A binder that covers a surface of mixed polarity has to bury nonpolar side chains without stranding the charged groups beside them. This site on 6,7-dimethyl-8-ribityllumazine synthase from Ichthyocystis posed that problem, with phenylalanines and leucine lying among aspartates and arginine.

The target sequence was: MSERNFIRAEVPFDVSDLNLVVGVVTSRFNSDITLPLRDKCVDRLLSRGVSTSCLVHADVPGSLEISYALSLIAARQFPLDVMVAIGCVIRGDTFHFDVVAMQSSSSIYRVQEAQGVPVVNGILTTDNFQQASDRISRGDDFADCAIEMAFLRRFFSS

The starting nanobody was: QVQLQESGGGSVQAGGSLTLSCAASGYTLIPVYDGWFRQAPGKENEGVAAISVRRGTTTYADSVKGRFTISRDNAKDTVYLRMNSLKPEDTAIYYCASFFLNSSSRKLKTYWGQGTQVTVSS

The two are predicted to dock like this:
Amino acid sequence: MSERNFIRAEVPFDVSDLNLVVGVVTSRFNSDITLPLRDKCVDRLLSRGVSTSCLVHADVPGSLEISYALSLIAARQFPLDVMVAIGCVIRGDTFHFDVVAMQSSSSIYRVQEAQGVPVVNGILTTDNFQQASDRISRGDDFADCAIEMAFLRRFFSS
Amino acid sequence: QVQLQESGGGSVQAGGSLTLSCAASGYTLIPVYDGWFRQAPGKENEGVAAISVRRGTTTYADSVKGRFTISRDNAKDTVYLRMNSLKPEDTAIYYCASFFLNSSSRKLKTYWGQGTQVTVSS
């Protein structure tokens, strides 16, 4: 088979004519990090042409609760092209950090597979607050990843 | 069957200009976007410029802003990329693409051209 790559290039910067619908779930835990991170992500989505009316927001107490809210959005929001999880887990050198970090990411991937909607994992897991603060700018990358995954999903067809 | 054919590629000295054309045929629907993409040796494809067919709005990669201009002649179903102030970093195979949105299924379909080589020597 001489089939080439399905996607040969980056998604166009302006995606406004695609009418993408994006779910955004934000953890309130470590909100000094997660709120600016969400804002960065949302601002980037808007700058690339996603309409404010096409953003579906939820916030939850902590990173372990993100997957449930994602499931609720996916079950009730139609259409829905992609979701972004926004959270922050900072190491306290305890067993609980590893459990929270691993389980929150695992459950996100399970939602993605169960619902057939891509989920960008924007849960920061860092050793300290400064590392998390330095990574707030990754919100742009999460938005770009969300758009690319939504675009890819739109091309996946029988 | 939609077919896209690029032309206008070639070799030019740094600082020079080229204009690429992409002629489309076989349209049964009007695309939502036309765009130009490029692939340099050893690199992944990158988007260069896109134009909304309905709105006429344009977008550009940061690396080409101010130097490249995309335009579309809707009567001829032809999209152009005017490239000014070319740099060696612009050396790549350039591809045009047309993006179609099915309003019912919300799925996209993309048609690609064959590519045209642009070489910018220092």
């Amino acid at each position: 088979m001489s089939e080439r790559n399905f996607i040969r290039a980056e998604v166009p910067f302006d995606v406004s004519d695609l009418n993408l619908v994006v779910g955004v779930v934000t953890s309130r835990f470590n909100s000094d990090i997660t709120l600016p991170l969400r804002d960065k992500c949302v601002d980037r989505l808007l700058s690339r042409g996603v309409s404010t009316s096409c953003l579906v927001h939820a916030d939850v107490p902590g990173s372990l609760e993100i997957s449930y809210a994602l499931s609720l959005i996916a079950a009730r929001q139609f259409p829905l092209d992609v979701m972004v999880a926004i959270g922050c887990v900072i190491r306290g050198d305890t067993f609980h950090f590893d459990v929270v970090a691993m389980q929150s990411s695992s459950s996100i991937y399970r939602v993605q597979e169960a619902q057939g909607v891509p989920v960008v994992n924007g849960i920061l897991t860092t050793d300290n607050f400064q590392q998390a603060s330095d990574r707030i700018s990754r919100g742009d990358d999460f938005a770009d990843c969300a758009i690319e995954m939504a675009f890819l999903r739109r091309f996946f067809s029988s | 069957q939609v077919q896209l054919q690029e032309s206008g590629g070639g070799s030019v000295q740094a600082g020079g200009s080229l204009t690429l054309s992409c002629a489309a045929s076989g349209y049964t629907l009007i695309p939502v976007y036309d765009g130009w993409f490029r692939q340099a040796p050893g690199k992944e494809n990158e988007g260069v410029a896109a134009i909304s067919v309905r709105r006429g709005t344009t977008t550009y990669a940061d690396s080409v802003k101010g130097r490249f201009t995309i335009s579309r002649d809707n009567a001829k179903d032809t999209v152009y990329l005017r490239m000014n102030s070319l740099k060696p970093e612009d050396t790549a195979i350039y591809y045009c693409a047309s993006f179609f949105l099915n309003s019912s299924s919300r799925k996209l379909k993309t048609y690609w051209g064959q590519g045209t080589q642009v070489t910018v020597s220092s």

Residues were numbered sequentially along each chain, not by an antibody scheme. All structures and outcomes were computational predictions, and none was measured experimentally.

## Candidate 1

The nanobody mutations F99V, R106N and L108M, all in CDR3, ranked lower than the start and were discarded. Phe99 and Leu108 had rested against the target's Phe151 and Phe155, while Arg106 had formed a salt bridge with target Asp81. The variant could not be placed reliably. Losing an aromatic ring and a charge pair plausibly hurt, but the effects were not separated.

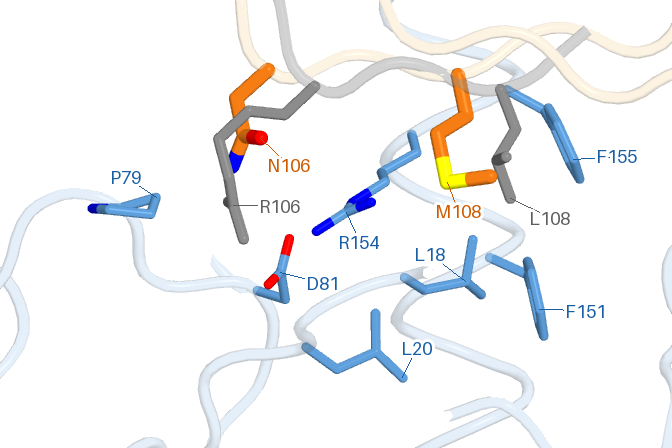
R106N and L108M near target Leu18, Asp81, Phe151 and Arg154, with old side chains gray, new ones orange and target residues blue. Throughout, dashed lines are the polar contacts of just the one model drawn; the text goes by what most predictions agree on, which may be fewer bonds.

## Candidate 2

Combining Y33F, F99Y and S105T gave a design superior by the score, and it became the best design so far. In CDR1, Tyr33 had hydrogen-bonded to the target backbone at Asp14, Ser16 and Asp17. Lacking the hydroxyl, Phe33 lay against target Pro12, Leu18 and Phe151, a nonpolar setting that may have suited the ring better. Tyr99 kept its predecessor's partners and position 105 still made no lasting contact, although no mutation could be credited alone.

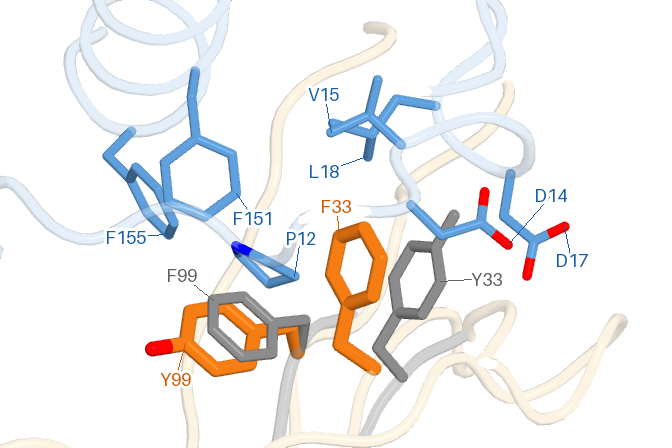
Y33F and F99Y with target Pro12, Asp14, Leu18, Phe151 and Phe155.

## Candidate 3

With F33L, R54N and L101H, one in each CDR, the design ranked far lower than candidate 2. The mutations removed the Phe33 ring, replaced an arginine whose backbone bonded to target Asp17, and put a polar ring where leucine had grazed target Asp17 and Arg154. No dependable arrangement emerged to show which loss mattered.

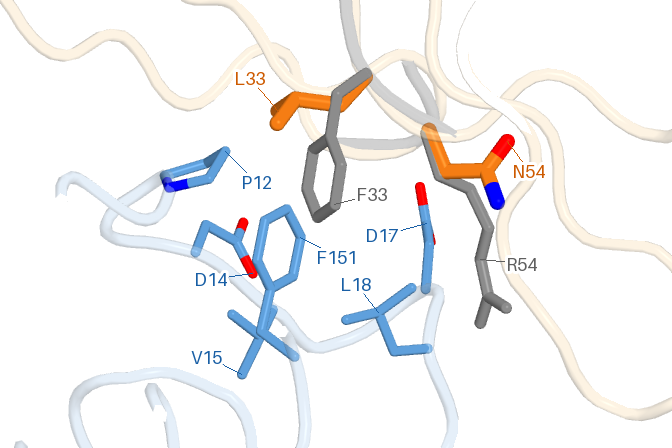
F33L and R54N superimposed on the earlier pose, beside target Pro12, Asp17, Leu18 and Phe151.

## Candidate 4

F33M, V53A and L108R together proved far inferior by the score, leaving candidate 2 in place. Val53 had only brushed the target, but Phe33 and Leu108 had both met its Leu18 and Phe151. The new geometry was uncertain. Arginine may have been a poor match for that nonpolar patch, especially beside the target's positively charged Arg154.

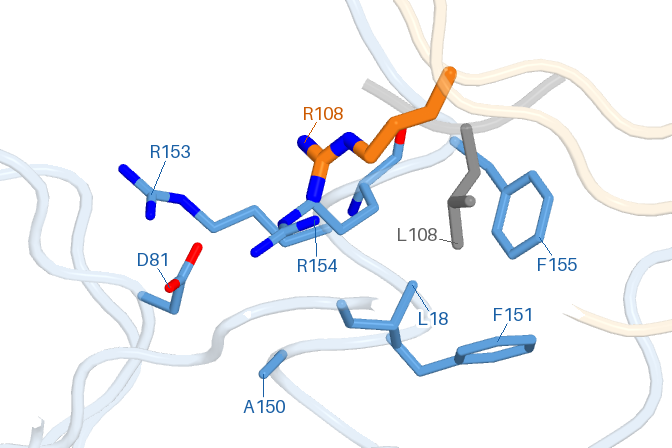
L108R superimposed on the earlier pose, among target Leu18, Phe151, Arg154 and Phe155.

## Candidate 5

The CDR3 mutations Y99W, S103R and T110P ranked higher than candidate 2, and all were carried forward. Whereas Tyr99 had contacted target Phe151 and Phe155, the larger Trp99 reached target Ile7 and Phe13. Pro110 settled against target Phe155, which threonine had scarcely reached, and Arg103 remained peripheral. The binder's Phe33 and framework Phe37 also gained contact with target Phe13, suggesting that an aromatic cluster around this residue contributed to the joint gain.

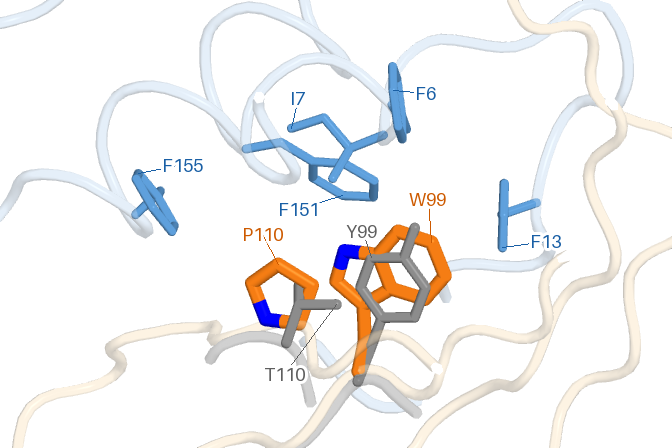
Y99W and T110P with target Ile7, Phe13, Phe151 and Phe155.

## Candidate 6

On its own, K109S in CDR3 ranked higher than candidate 5 and gave the best design so far. Neither lysine nor serine contacted the target persistently, so direct contacts did not explain the result. Nearby, binder Lys107 gained a hydrogen bond to the backbone of target Phe155, while binder Gly47 lost its bond to target Glu10. The effect may have been an indirect adjustment of the loop.

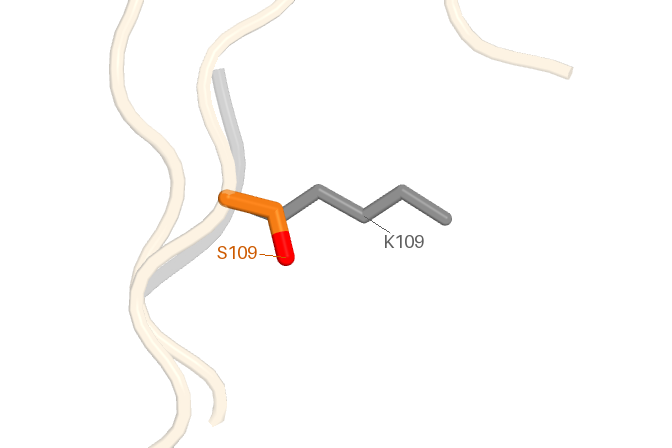
K109S, with no target residue near enough to be drawn.

## Candidate 7

A variant bearing F33L, T59E and P110L ranked far below candidate 6 and was dropped. Phe33 had engaged target Phe13, Leu18 and Phe151, but in the shifted complex Leu33 reached only target Pro12. Glu59 in CDR2 added hydrogen bonds to the target backbone, and Leu110 added contact with target Ile7. These apparently did not offset the losses, which included the contacts of binder Ala50 and Trp99 with target Phe13.

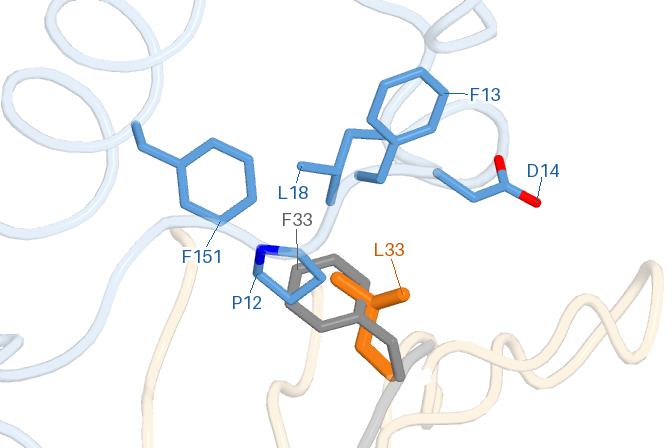
F33L with target Pro12, Phe13, Leu18 and Phe151.

## Candidate 8

By the score, T105Y, R106E and P110Y were far inferior to candidate 6, which was retained. Glu106 lost arginine's salt bridge to target Asp81 and its contact with target Pro79, making instead a backbone hydrogen bond to target Ser157. Tyr105 bonded through its backbone to target Arg154, and Tyr110 extended to target Asn5 and Phe6. Reversing the charge near an aspartate was a plausible cause, though it was not tested alone.

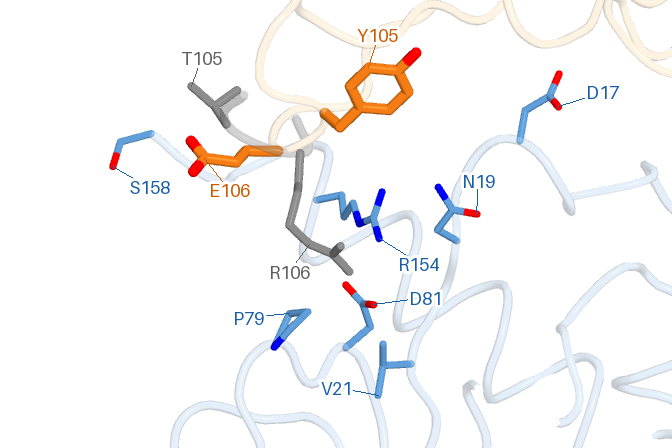
R106E and T105Y near target Pro79, Asp81, Arg154 and Ser158.

## Candidate 9

The single CDR2 mutation A50K ranked far lower and was not kept. Alanine's methyl group had sat against target Phe13. Lysine instead reached target Glu10 and Pro12 and hydrogen-bonded to the backbone of target Ala9. The nanobody shifted, and its Phe33 and Trp99 both lost target Phe13, suggesting that a long, charged side chain could not fit beside the aromatic cluster.

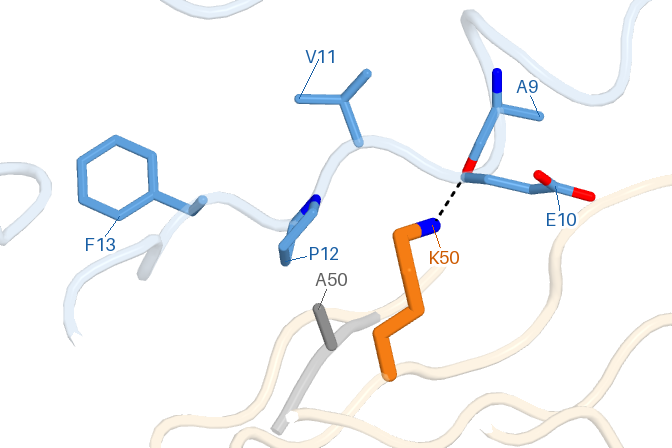
A50K with target Ala9, Glu10, Pro12 and Phe13.

## Candidate 10

Introducing F33Y, T57L and P110L left the design far inferior by the score to candidate 6. The restored Tyr33 bonded to the backbone of target Asp14 but lost target Phe13 and Phe151. Leu57 in CDR2 still touched target Asp14 without threonine's hydrogen bond, and Leu110 stayed on target Phe155. The complex again shifted away from the Phe13 contacts, although the responsible mutation was not isolated.

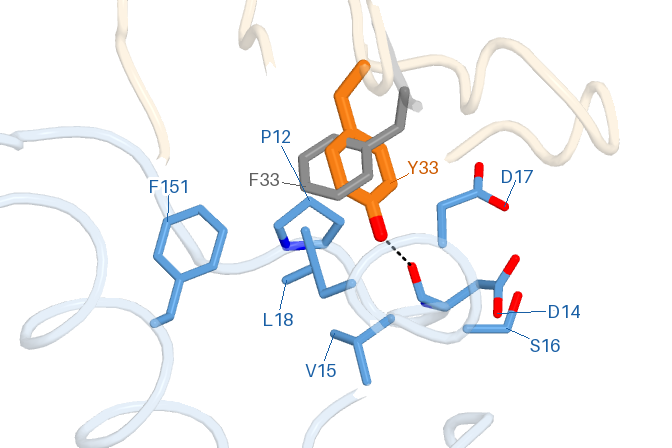
F33Y with target Pro12, Asp14, Leu18 and Phe151.

## Candidate 11

L101S alone ranked lower, so candidate 6 stood. This CDR3 leucine had leaned on target Leu18, whereas the short, polar serine found no stable partner. Binder Val32 picked up contact with that target leucine, but binder Arg54 lost its salt bridge to target Asp17. Leu101 therefore seemed to provide nonpolar coverage and to support neighbouring interactions.

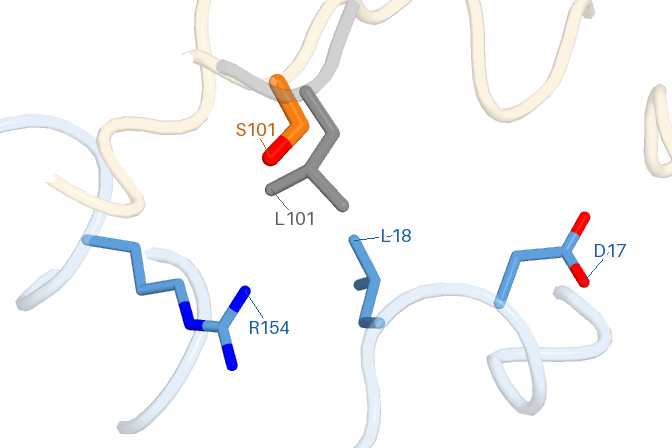
L101S beside target Asp17, Leu18 and Arg154.

## Candidate 12

At the same position, L101F ranked far below candidate 6 and was rejected. Leucine's contact with target Leu18 gave way to a complex too uncertain to interpret. Since phenylalanine is also nonpolar, this result and the serine variant together suggested that size and shape mattered here as well as hydrophobicity.

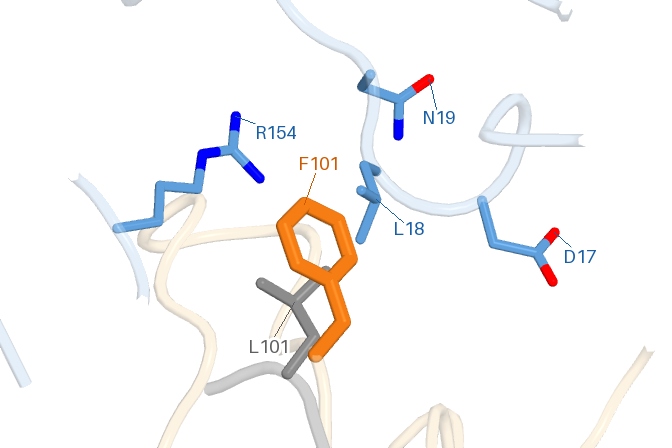
L101F beside target Asp17, Leu18, Asn19 and Arg154.

## Candidate 13

The set R54M, T105I and P110E was far inferior by the score and was discarded. Arg54 had paired with target Asp17, Thr105 had skimmed target Ser158, and Pro110 had covered target Phe155. No trustworthy placement was obtained. Either removing a complementary charge or setting a carboxylate against a nonpolar ring could have contributed.

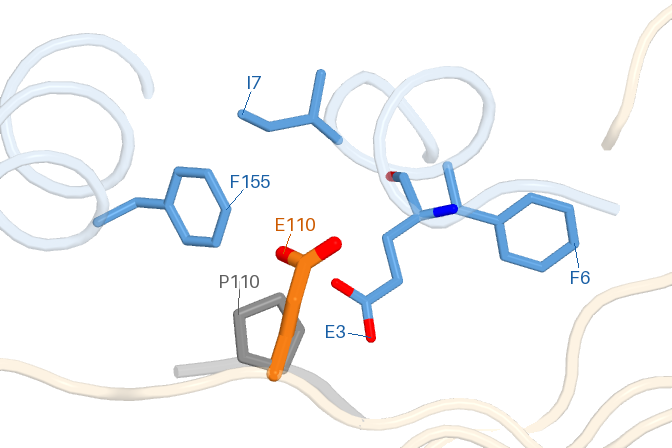
P110E superimposed on the earlier pose, near target Glu3, Phe6, Ile7 and Phe155.

## Candidate 14

With only S52Y in CDR2, the nanobody ranked far lower than candidate 6. Ser52 had sat against target Asp14 and hydrogen-bonded to it, while the tyrosine variant had no well-defined position on the target. Tyrosine retains a hydroxyl but holds it at the end of a bulky ring, for which there was probably too little room.

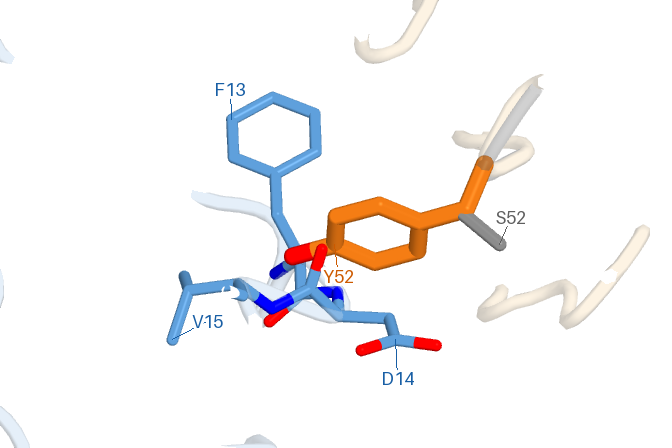
S52Y superimposed on the earlier pose, beside target Phe13, Asp14 and Val15.

## Candidate 15

A50F, S52I and L101S jointly ranked far lower and were not adopted. The original residues had contacted target Phe13, Asp14 and Leu18, respectively, and the new contacts could not be assigned. L101S had already been unfavourable alone, and enlarging two small CDR2 residues may have added crowding.

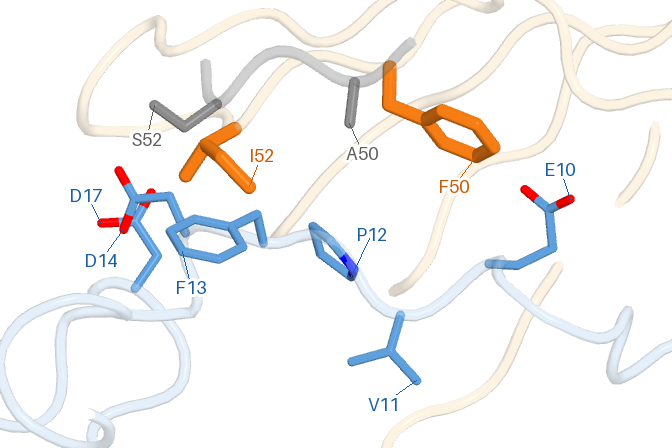
S52I and A50F with target Pro12, Phe13, Asp14 and Asp17.

## The resulting design

Candidate 6 was the best overall and ranked far higher than the start, with a moderately confident predicted interface. It carried Y33F, F99W, S103R, S105T, K109S and T110P.

Its sequence was: QVQLQESGGGSVQAGGSLTLSCAASGYTLIPVFDGWFRQAPGKENEGVAAISVRRGTTTYADSVKGRFTISRDNAKDTVYLRMNSLKPEDTAIYYCASWFLNRSTRKLSPYWGQGTQVTVSS

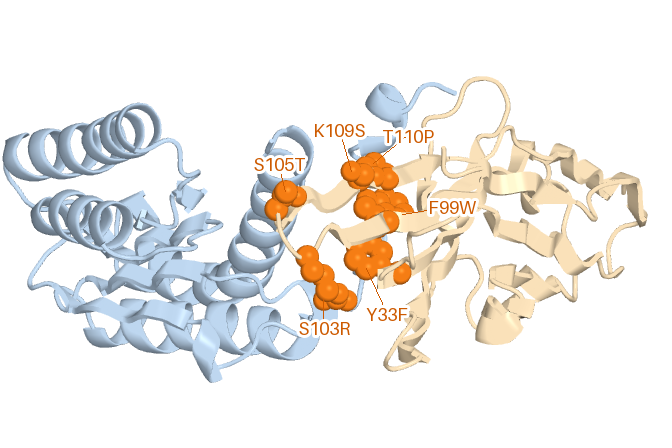
The whole final complex, with the target pale blue, the binder pale orange and side chains that differ from the start as orange spheres.

The predictions favoured a closely fitted nonpolar core. Binder Phe33, Phe37, Trp99 and the small Ala50 gathered around target Phe13, binder Leu101 and Leu108 covered target Leu18, and binder Pro110 met target Phe155. Around this core they favoured polar partners for the target's aspartates: the small hydroxyl residues Ser52 and Thr57, along with Arg55, for Asp14, Arg54 for Asp17, and Arg106 for Asp81.

Single mutations gave the clearest guidance, favouring serine over lysine at binder position 109 and disfavouring lysine at 50, tyrosine at 52, and serine or phenylalanine at 101. Combined mutations argued more tentatively against replacing Phe33, removing the arginines at 54 and 106, or placing charge at 108 or 110. Across these predictions, new hydrogen bonds did not compensate for disrupted packing around the target's Phe13 and Leu18.